Substitutions in a nanobody against a YHS domain-containing protein

The target is a YHS domain-containing protein from a Chloroflexota bacterium.

Target sequence: MHHEQQSHHGDNVAIDPVCGMTPDRETARAKGLTSTYKGVEYVFCGKGCKLDFEENPERYLDPNYIPSM

Starting nanobody, numbered sequentially along the chain: QVQLVESGGGSAQPGGSLRLSCAVSGSIDNIHRVGWFRQAPGKQRELVARIRAADGGTNYADSVKGRFTISRDNGWNTVYLQSNSLKPEDSAVYYCNVLKFDPYDYYDYDYWGQGTQVTVSS

Predicted structure:
Amino acid sequence: MHHEQQSHHGDNVAIDPVCGMTPDRETARAKGLTSTYKGVEYVFCGKGCKLDFEENPERYLDPNYIPSM
Amino acid sequence: QVQLVESGGGSAQPGGSLRLSCAVSGSIDNIHRVGWFRQAPGKQRELVARIRAADGGTNYADSVKGRFTISRDNGWNTVYLQSNSLKPEDSAVYYCNVLKFDPYDYYDYDYWGQGTQVTVSS
Repeated sequence: MHHEQQSHHGDNVAIDPVCGMTPDRETARAKGLTSTYKGVEYVFCGKGCKLDFEENPERYLDPNYIPSM
Repeated sequence: QVQLVESGGGSAQPGGSLRLSCAVSGSIDNIHRVGWFRQAPGKQRELVARIRAADGGTNYADSVKGRFTISRDNGWNTVYLQSNSLKPEDSAVYYCNVLKFDPYDYYDYDYWGQGTQVTVSS
């Protein structure tokens, strides 16, 4: 089965690692809702998620963590 | 929208304990987290402890880990900080804080109480 790859759909989509929502990357950058950890830029839907992440990034990157707001 | 009133501060000897309370009133919808901050004279306000509304997860400043415990009642009407093994460096004004999401402008807002003084004799 052949699929034509949709090259632009994932460029602005990011998953907020704390709540699991998908904020627009450019909007998050404009609002200062980003954090870089170990060379990776993470984006957030809100200040609470950014603060939670920055306090303990490894908690929210753990595969066993279940995203919640 | 949300009003916060701290109580339970006072004087303690080194090694003593105090239980701080924060009465939360008003609209409790969309609380993201509740916490305790403190500010000593000449220092910046610092996070002491916080609890996430979604999952009850806690975080503590390194300086208080193992000595302080944050908790809450079932309705978020009261948030507590049990402060054990107190040291002179714990002396500060302690503030309750609520971080709340406002769904009308999609922004998180901080709400603060007036603070309660904790003084641990040297």

All structures and binding changes here are a computational model's predictions, not experimental observations.

Q: With L99F, does the binder become less sticky toward the target?

A: Yes, it is predicted to be far less sticky. Leu99, in the binder's CDR3, only grazes target Lys47, Gly48 and Leu51. Phenylalanine is bulkier and more rigid, so it may not fit against this helix, but the model cannot place the mutant reliably enough to tell. The starting design remains the current lead.

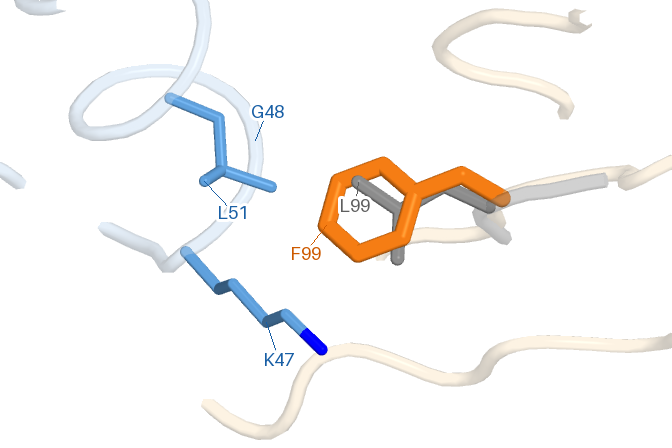
L99F laid onto the earlier design's pose, with the old side chain gray, the new one orange, and target Lys47, Gly48 and Leu51 blue. These views use one predicted model apiece and draw its polar contacts as dashes; the text follows the consensus of the predictions, so the two can differ.

Q: Which bin does R52H belong in: stronger binder, weaker binder or no change?

A: Weaker binder, by a wide predicted margin. Arg52, in CDR2, lies against target Asp52, forms a salt bridge with it and hydrogen-bonds to the backbone of target Ser68. No dependable binding arrangement emerges with histidine, which is shorter and mostly uncharged, and probably cannot do both jobs.

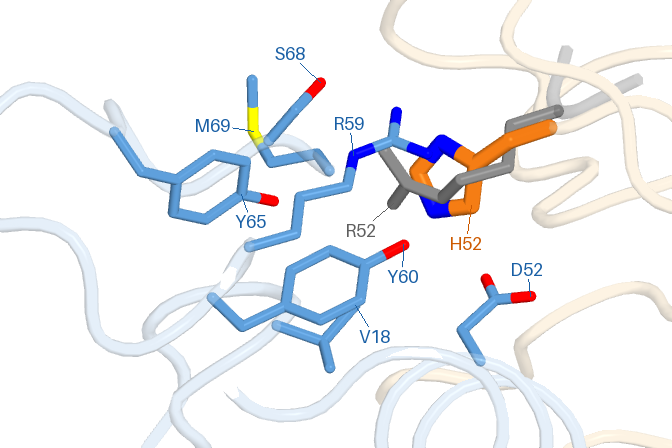
R52H, with target Asp52, Arg59 and Ser68 among the surrounding residues.

Q: Is R52Y together with D108R harmful or helpful to the complex?

A: Very harmful, the model predicts. Tyrosine removes the charge that pairs with target Asp52. In CDR3, Asp108 hydrogen-bonds to the backbone of target Lys47 and Gly48, and arginine would bring a positive charge beside that lysine. The mutant's pose is uncertain, and either substitution could be responsible.

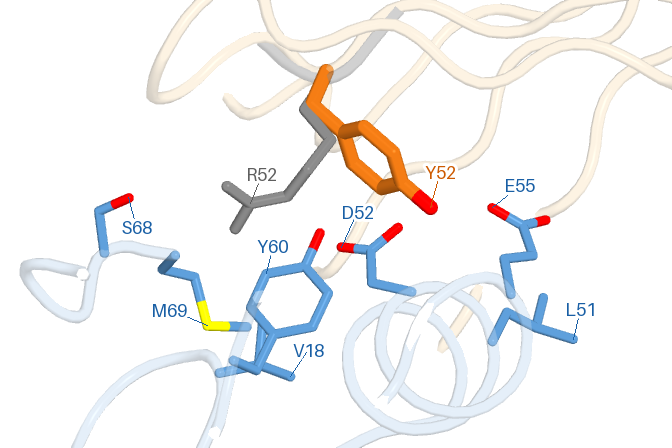
R52Y laid onto the earlier design's pose, near target Asp52, Glu55 and Ser68.

Q: Does pairing R52Y with K100R make the binder less sticky?

A: Yes, predicted binding falls sharply. Lys100, in CDR3, has no consistent contact with the target, and arginine preserves its charge. That makes the loss of binder Arg52 the likelier cause, although R52Y is not tested alone and there is no trustworthy complex to inspect.

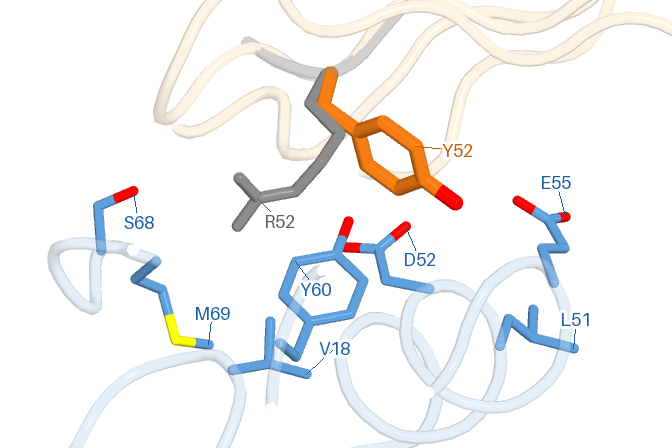
R52Y from this mutant, overlaid on the earlier design's pose beside target Asp52, Tyr60 and Ser68.

Q: Stronger binder, weaker binder or no change: where does R50S with R52I go?

A: Much weaker binder, as computed. Arg50, in CDR2, forms salt bridges with target Asp52 and Glu55, so this mutant strips two positive charges from the face that meets an acidic patch. Neither serine nor isoleucine can form a salt bridge, which plausibly explains why no clear binding mode appears.

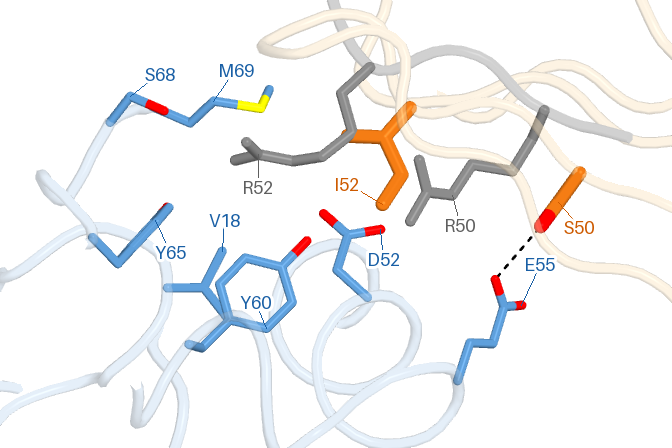
R50S and R52I, with target Asp52, Glu55, Tyr60 and Ser68.

Q: Is H32Y together with N59H harmful or helpful to the complex?

A: Helpful, with a large predicted gain. In CDR1, His32 rests on target Gly48 and Cys49 and hydrogen-bonds to target Asp52 and the Gly48 backbone. Tyr32 gives up the backbone bond, keeps the rest, and adds packing against target Asp52 and Met69. In CDR2, Asn59 only brushes target Glu55, whereas His59 settles against it.

Elsewhere, binder Leu47 in the framework also meets target Glu55, while binder Asp108 loses its hydrogen bond to target Gly48. The larger side chains probably fill the interface more completely, though neither substitution can take the credit alone. This mutant becomes the current lead, and both substitutions carry forward.

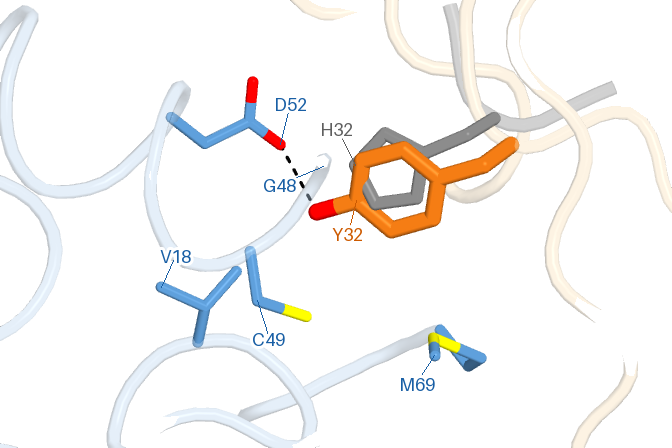
H32Y, with target Val18, Gly48, Cys49, Asp52 and Met69.

Q: With F101L, does the binder become less sticky than the current lead?

A: Yes, far less sticky in the model. Phe101, in CDR3, nestles against target Met21, Cys45, Gly46 and Met69, a largely nonpolar, sulfur-rich surface of the kind that suits aromatic rings. Leucine yields no convincing pose, suggesting that the ring's size and flat shape matter beyond simple hydrophobicity.

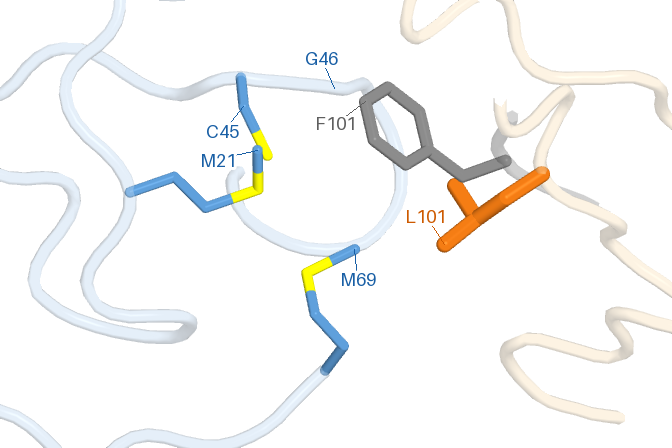
F101L, with target Met21, Cys45, Gly46 and Met69.

Q: Which bin fits H59N with Y106N: stronger binder, weaker binder or no change?

A: Weaker binder, and the predicted drop is large. H59N removes the ring resting on target Glu55. Y106N removes a CDR3 ring that covers target Met21, Pro23 and Cys45, at a position whose backbone hydrogen-bonds to target Lys31. Small, polar asparagine seems a poor match for that nonpolar patch, but the mutant's placement is unresolved and the two effects cannot be separated.

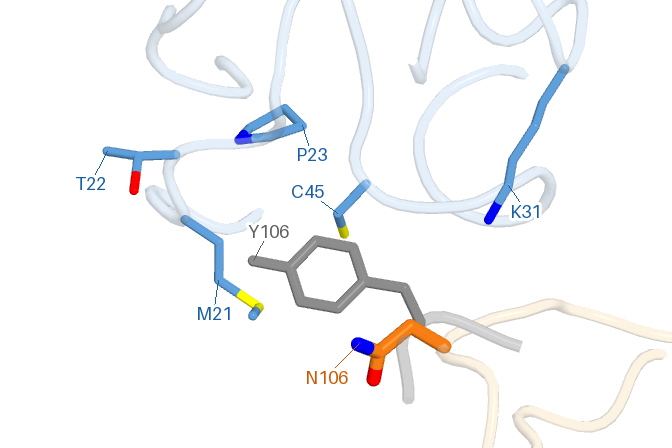
Y106N, with target Met21, Thr22, Pro23, Lys31 and Cys45.

Q: Is Y32T harmful or helpful to the complex?

A: Very harmful, according to the prediction. Thr32 loses the tyrosine's contacts with target Gly48, Cys49 and Asp52 and only skims target Met69. Binder Arg33 shifts toward target Gly48, leaving Leu51 and Glu55, and binder Leu47 also lets go of Glu55. New hydrogen bonds, from Arg33 to the Gly48 backbone and from the backbone of binder Asp105 to target Lys31, apparently cannot make up for the missing ring.

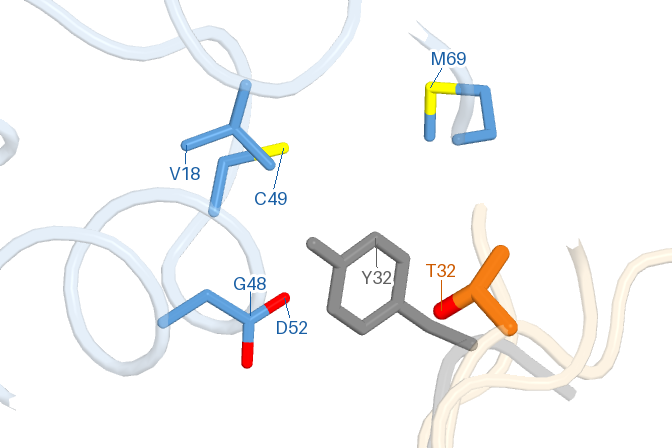
Y32T, with target Gly48, Cys49, Asp52 and Met69.

Q: Does Y32A leave the binder less sticky toward the target?

A: Yes, it is expected to bind far less well. Alanine's methyl group offers neither the tyrosine's broad packing surface nor its hydrogen bond to target Asp52. The model settles on no clear complex, perhaps because the substitution leaves a hollow over target Gly48 and Cys49.

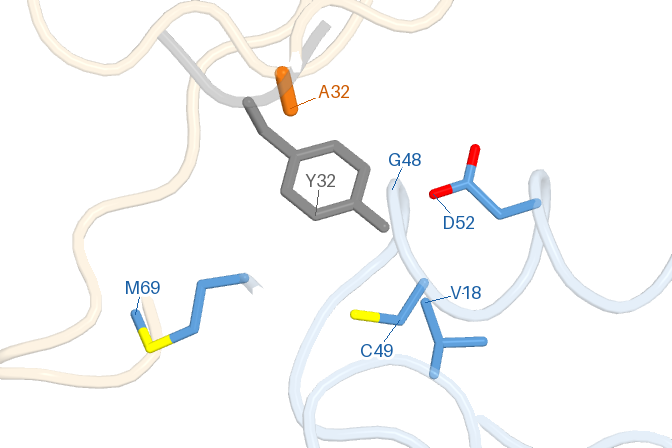
Y32A, with target Gly48, Cys49, Asp52 and Met69.

Q: Does L99T sort as a stronger binder, a weaker binder or no change?

A: A much weaker binder, the model predicts. In the current lead, binder Leu99 leans on target Lys47, while with the shorter, more polar threonine the pose is in doubt. Since phenylalanine also fares badly in the starting design, this position seems to favor a medium-sized, nonpolar side chain.

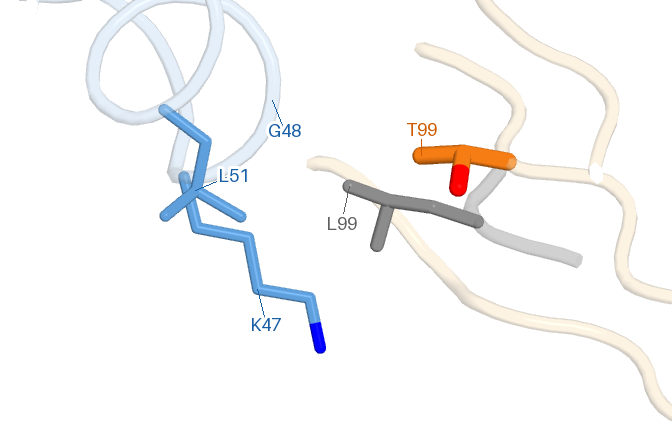
L99T, with target Lys47, Gly48 and Leu51.

Q: Is R50K combined with A54R harmful or helpful to the complex?

A: Harmful, with a steep computed loss. Lysine keeps the charge of binder Arg50 but lacks the broad, forked tip suited to bridging target Asp52 and Glu55. Ala54, also in CDR2, sits against target Ser68 and Met69, where arginine may be too bulky. Without a reliable structure or single mutants, both explanations stay open.

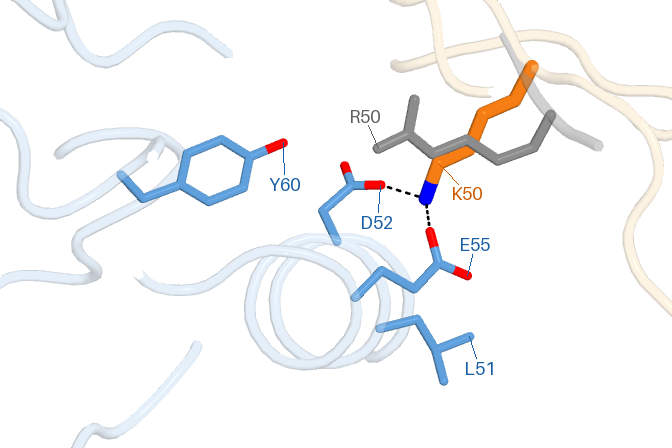
R50K, with target Leu51, Asp52, Glu55 and Tyr60.

Q: With R52K, does the binder lose stickiness toward the target?

A: Yes, it is predicted to lose a great deal. Binder Lys52 retains the packing and salt bridge with target Asp52 but drops the hydrogen bond to the target's Ser68 backbone. Binder Ala54 also parts from Ser68, binder Leu47 from target Glu55, and binder Asp55 from its salt-bridge partner, target Arg59. Charge alone appears insufficient, and arginine's reach may help hold the surrounding loop in place.

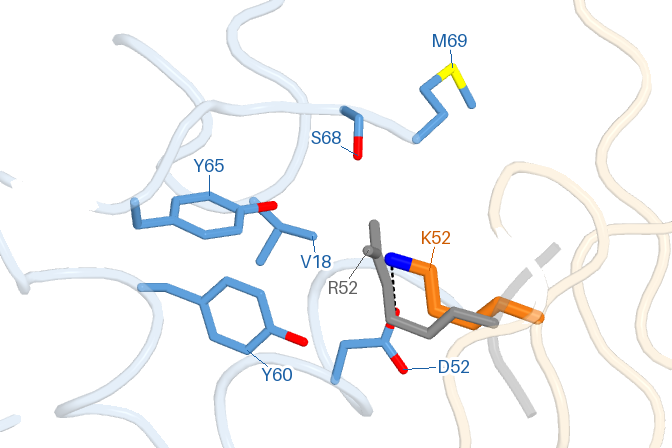
R52K, with target Asp52, Tyr60, Ser68 and Met69.

Q: Stronger binder, weaker binder or no change: where does Y32P with R50V fall?

A: Far weaker binder, as modelled. Proline removes the aromatic ring from CDR1 and may distort its backbone, while valine cannot reproduce the salt bridges from binder Arg50 to target Asp52 and Glu55. No credible pose results, and either loss might be enough.

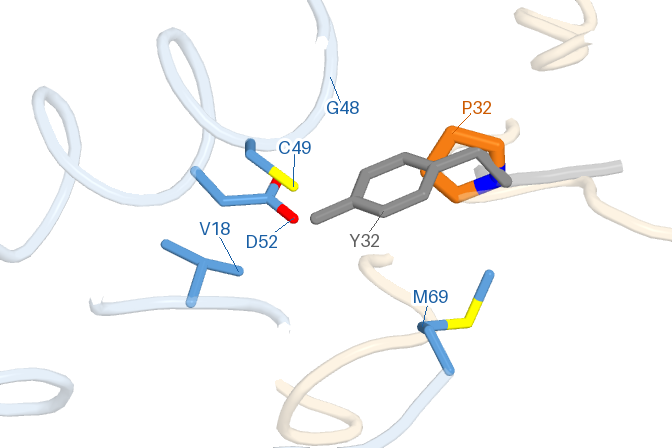
Y32P, with target Gly48, Cys49, Asp52 and Met69.

Q: Is Y32R harmful or helpful to the complex?

A: Very harmful in the prediction. Binder Tyr32 hydrogen-bonds to target Asp52, and arginine could in principle pair with that acid, yet the model cannot seat the mutant with any certainty. Binder Arg33, Arg50 and Arg52 already surround it, so another positive charge may be worth less than a ring covering target Gly48, Cys49 and Met69.

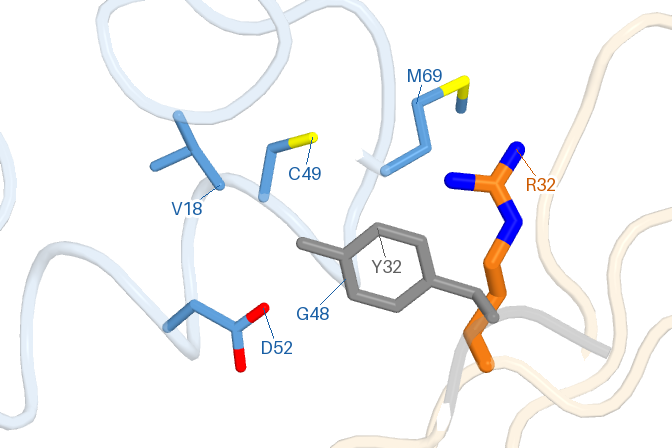
Y32R, with target Gly48, Cys49, Asp52 and Met69.

Q: Does R52I on its own make the binder less sticky?

A: Yes, computed binding is far weaker. Isoleucine still touches target Asp52, but it makes neither the salt bridge nor the hydrogen bond to target Ser68. Binder Ala54 also loses its hold on target Ser68 and Met69. Nonpolar contact seems a poor replacement for arginine's polar links.

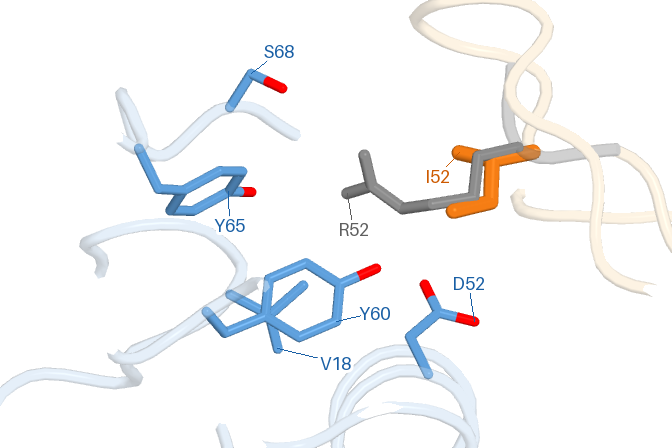
R52I, with target Asp52, Tyr60, Tyr65 and Ser68.

Q: Which bin takes D110N: stronger binder, weaker binder or no change?

A: Weaker binder, by a large predicted amount. Asp110, in CDR3, forms a salt bridge with target Lys47. Asparagine has nearly the same shape but is neutral, so although the mutant's pose is unclear, the lost charge is the likely cause.

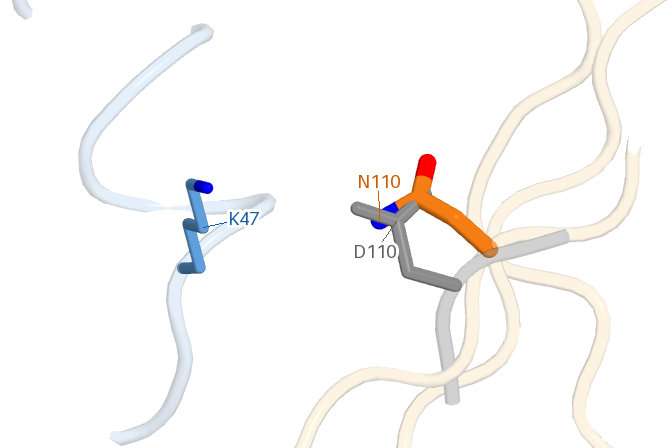
D110N, with target Lys47.

Q: Is A54G harmful or helpful to the complex?

A: Helpful, the model predicts. Binder Ala54 rests against target Ser68 and Met69, whereas Gly54 makes a backbone-to-backbone hydrogen bond with Met69. Binder Arg52 also gains a further hydrogen bond to Ser68. Removing the methyl group probably gives CDR2 the room or flexibility to fit the end of the target chain. This mutant becomes the current lead, adding A54G to H32Y and N59H.

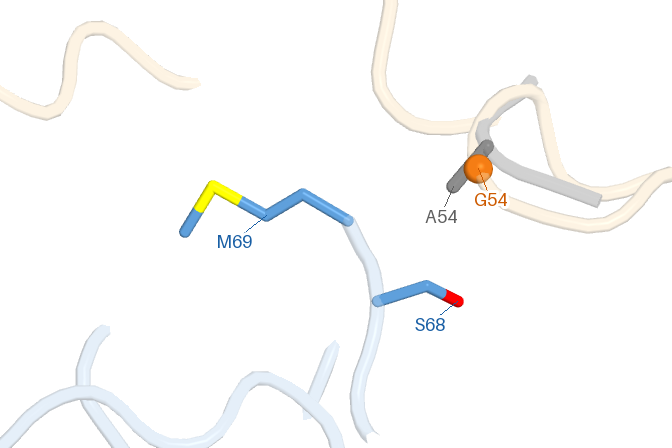
A54G, with target Ser68 and Met69.

Q: With A53V and G54I, does the binder become less sticky?

A: Yes, it is predicted to be much less sticky. Binder Ala53 makes glancing contact with target Met69, and Val53 has no lasting contact at all. Binder Ile54 presses against Met69 but loses glycine's backbone hydrogen bond. The added bond from binder Arg52 to target Ser68 disappears, as does one from binder Arg50 to target Tyr60. Branched side chains may crowd this loop, though the blame cannot be pinned on either alone.

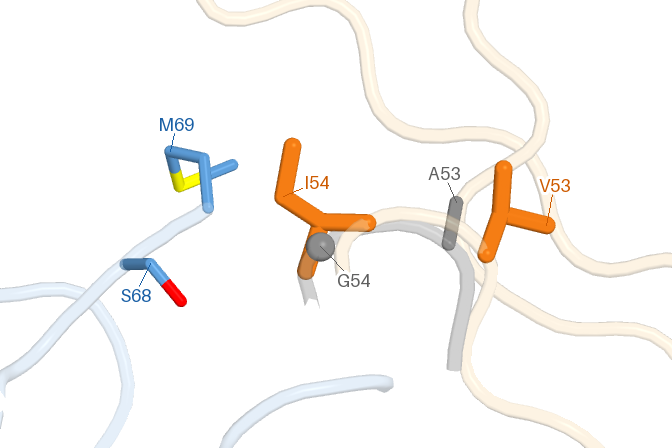
A53V and G54I, with target Ser68 and Met69.

The best design overall carries H32Y, A54G and N59H. It is predicted to bind far better than the starting nanobody, and the model is confident in its interface.

Final sequence: QVQLVESGGGSAQPGGSLRLSCAVSGSIDNIYRVGWFRQAPGKQRELVARIRAGDGGTHYADSVKGRFTISRDNGWNTVYLQSNSLKPEDSAVYYCNVLKFDPYDYYDYDYWGQGTQVTVSS

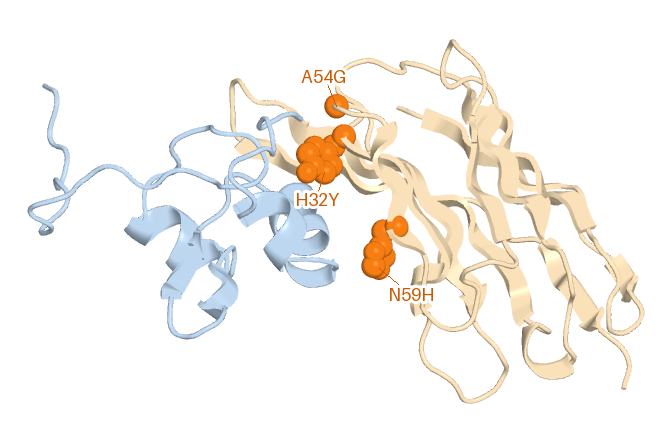
The final complex, with the target pale blue, the binder pale orange, and side chains that differ from the start as orange spheres.

The predictions favor a binder that meets the target's acidic Asp52 and Glu55 with arginines, here Arg33, Arg50 and Arg52. The evidence is firmest for Arg52, which also reaches target Ser68 and which even lysine fails to replace. Arg50 is changed only in double mutants, and Arg33 is untested. The target's positive residues are met by acids, with binder Asp110 pairing with target Lys47 and binder Asp55 with target Arg59.

Around those charges, the predictions favor aromatic rings: binder Tyr32 over target Gly48, Cys49 and Met69, and binder Phe101 and Tyr106 on the patch around target Met21 and Cys45. Binder Leu99 suits the spot beside target Lys47, and binder His59 adds contact with target Glu55, although neither His59 nor Tyr106 is tested alone. At binder position 54, glycine is preferred, apparently because it lets the two backbones meet.

The changes to avoid, on these predictions, are shrinking the aromatic residues, replacing the CDR2 arginines, neutralizing Asp110, swapping Leu99 for something bulkier or more polar, and adding bulk around binder positions 53 and 54.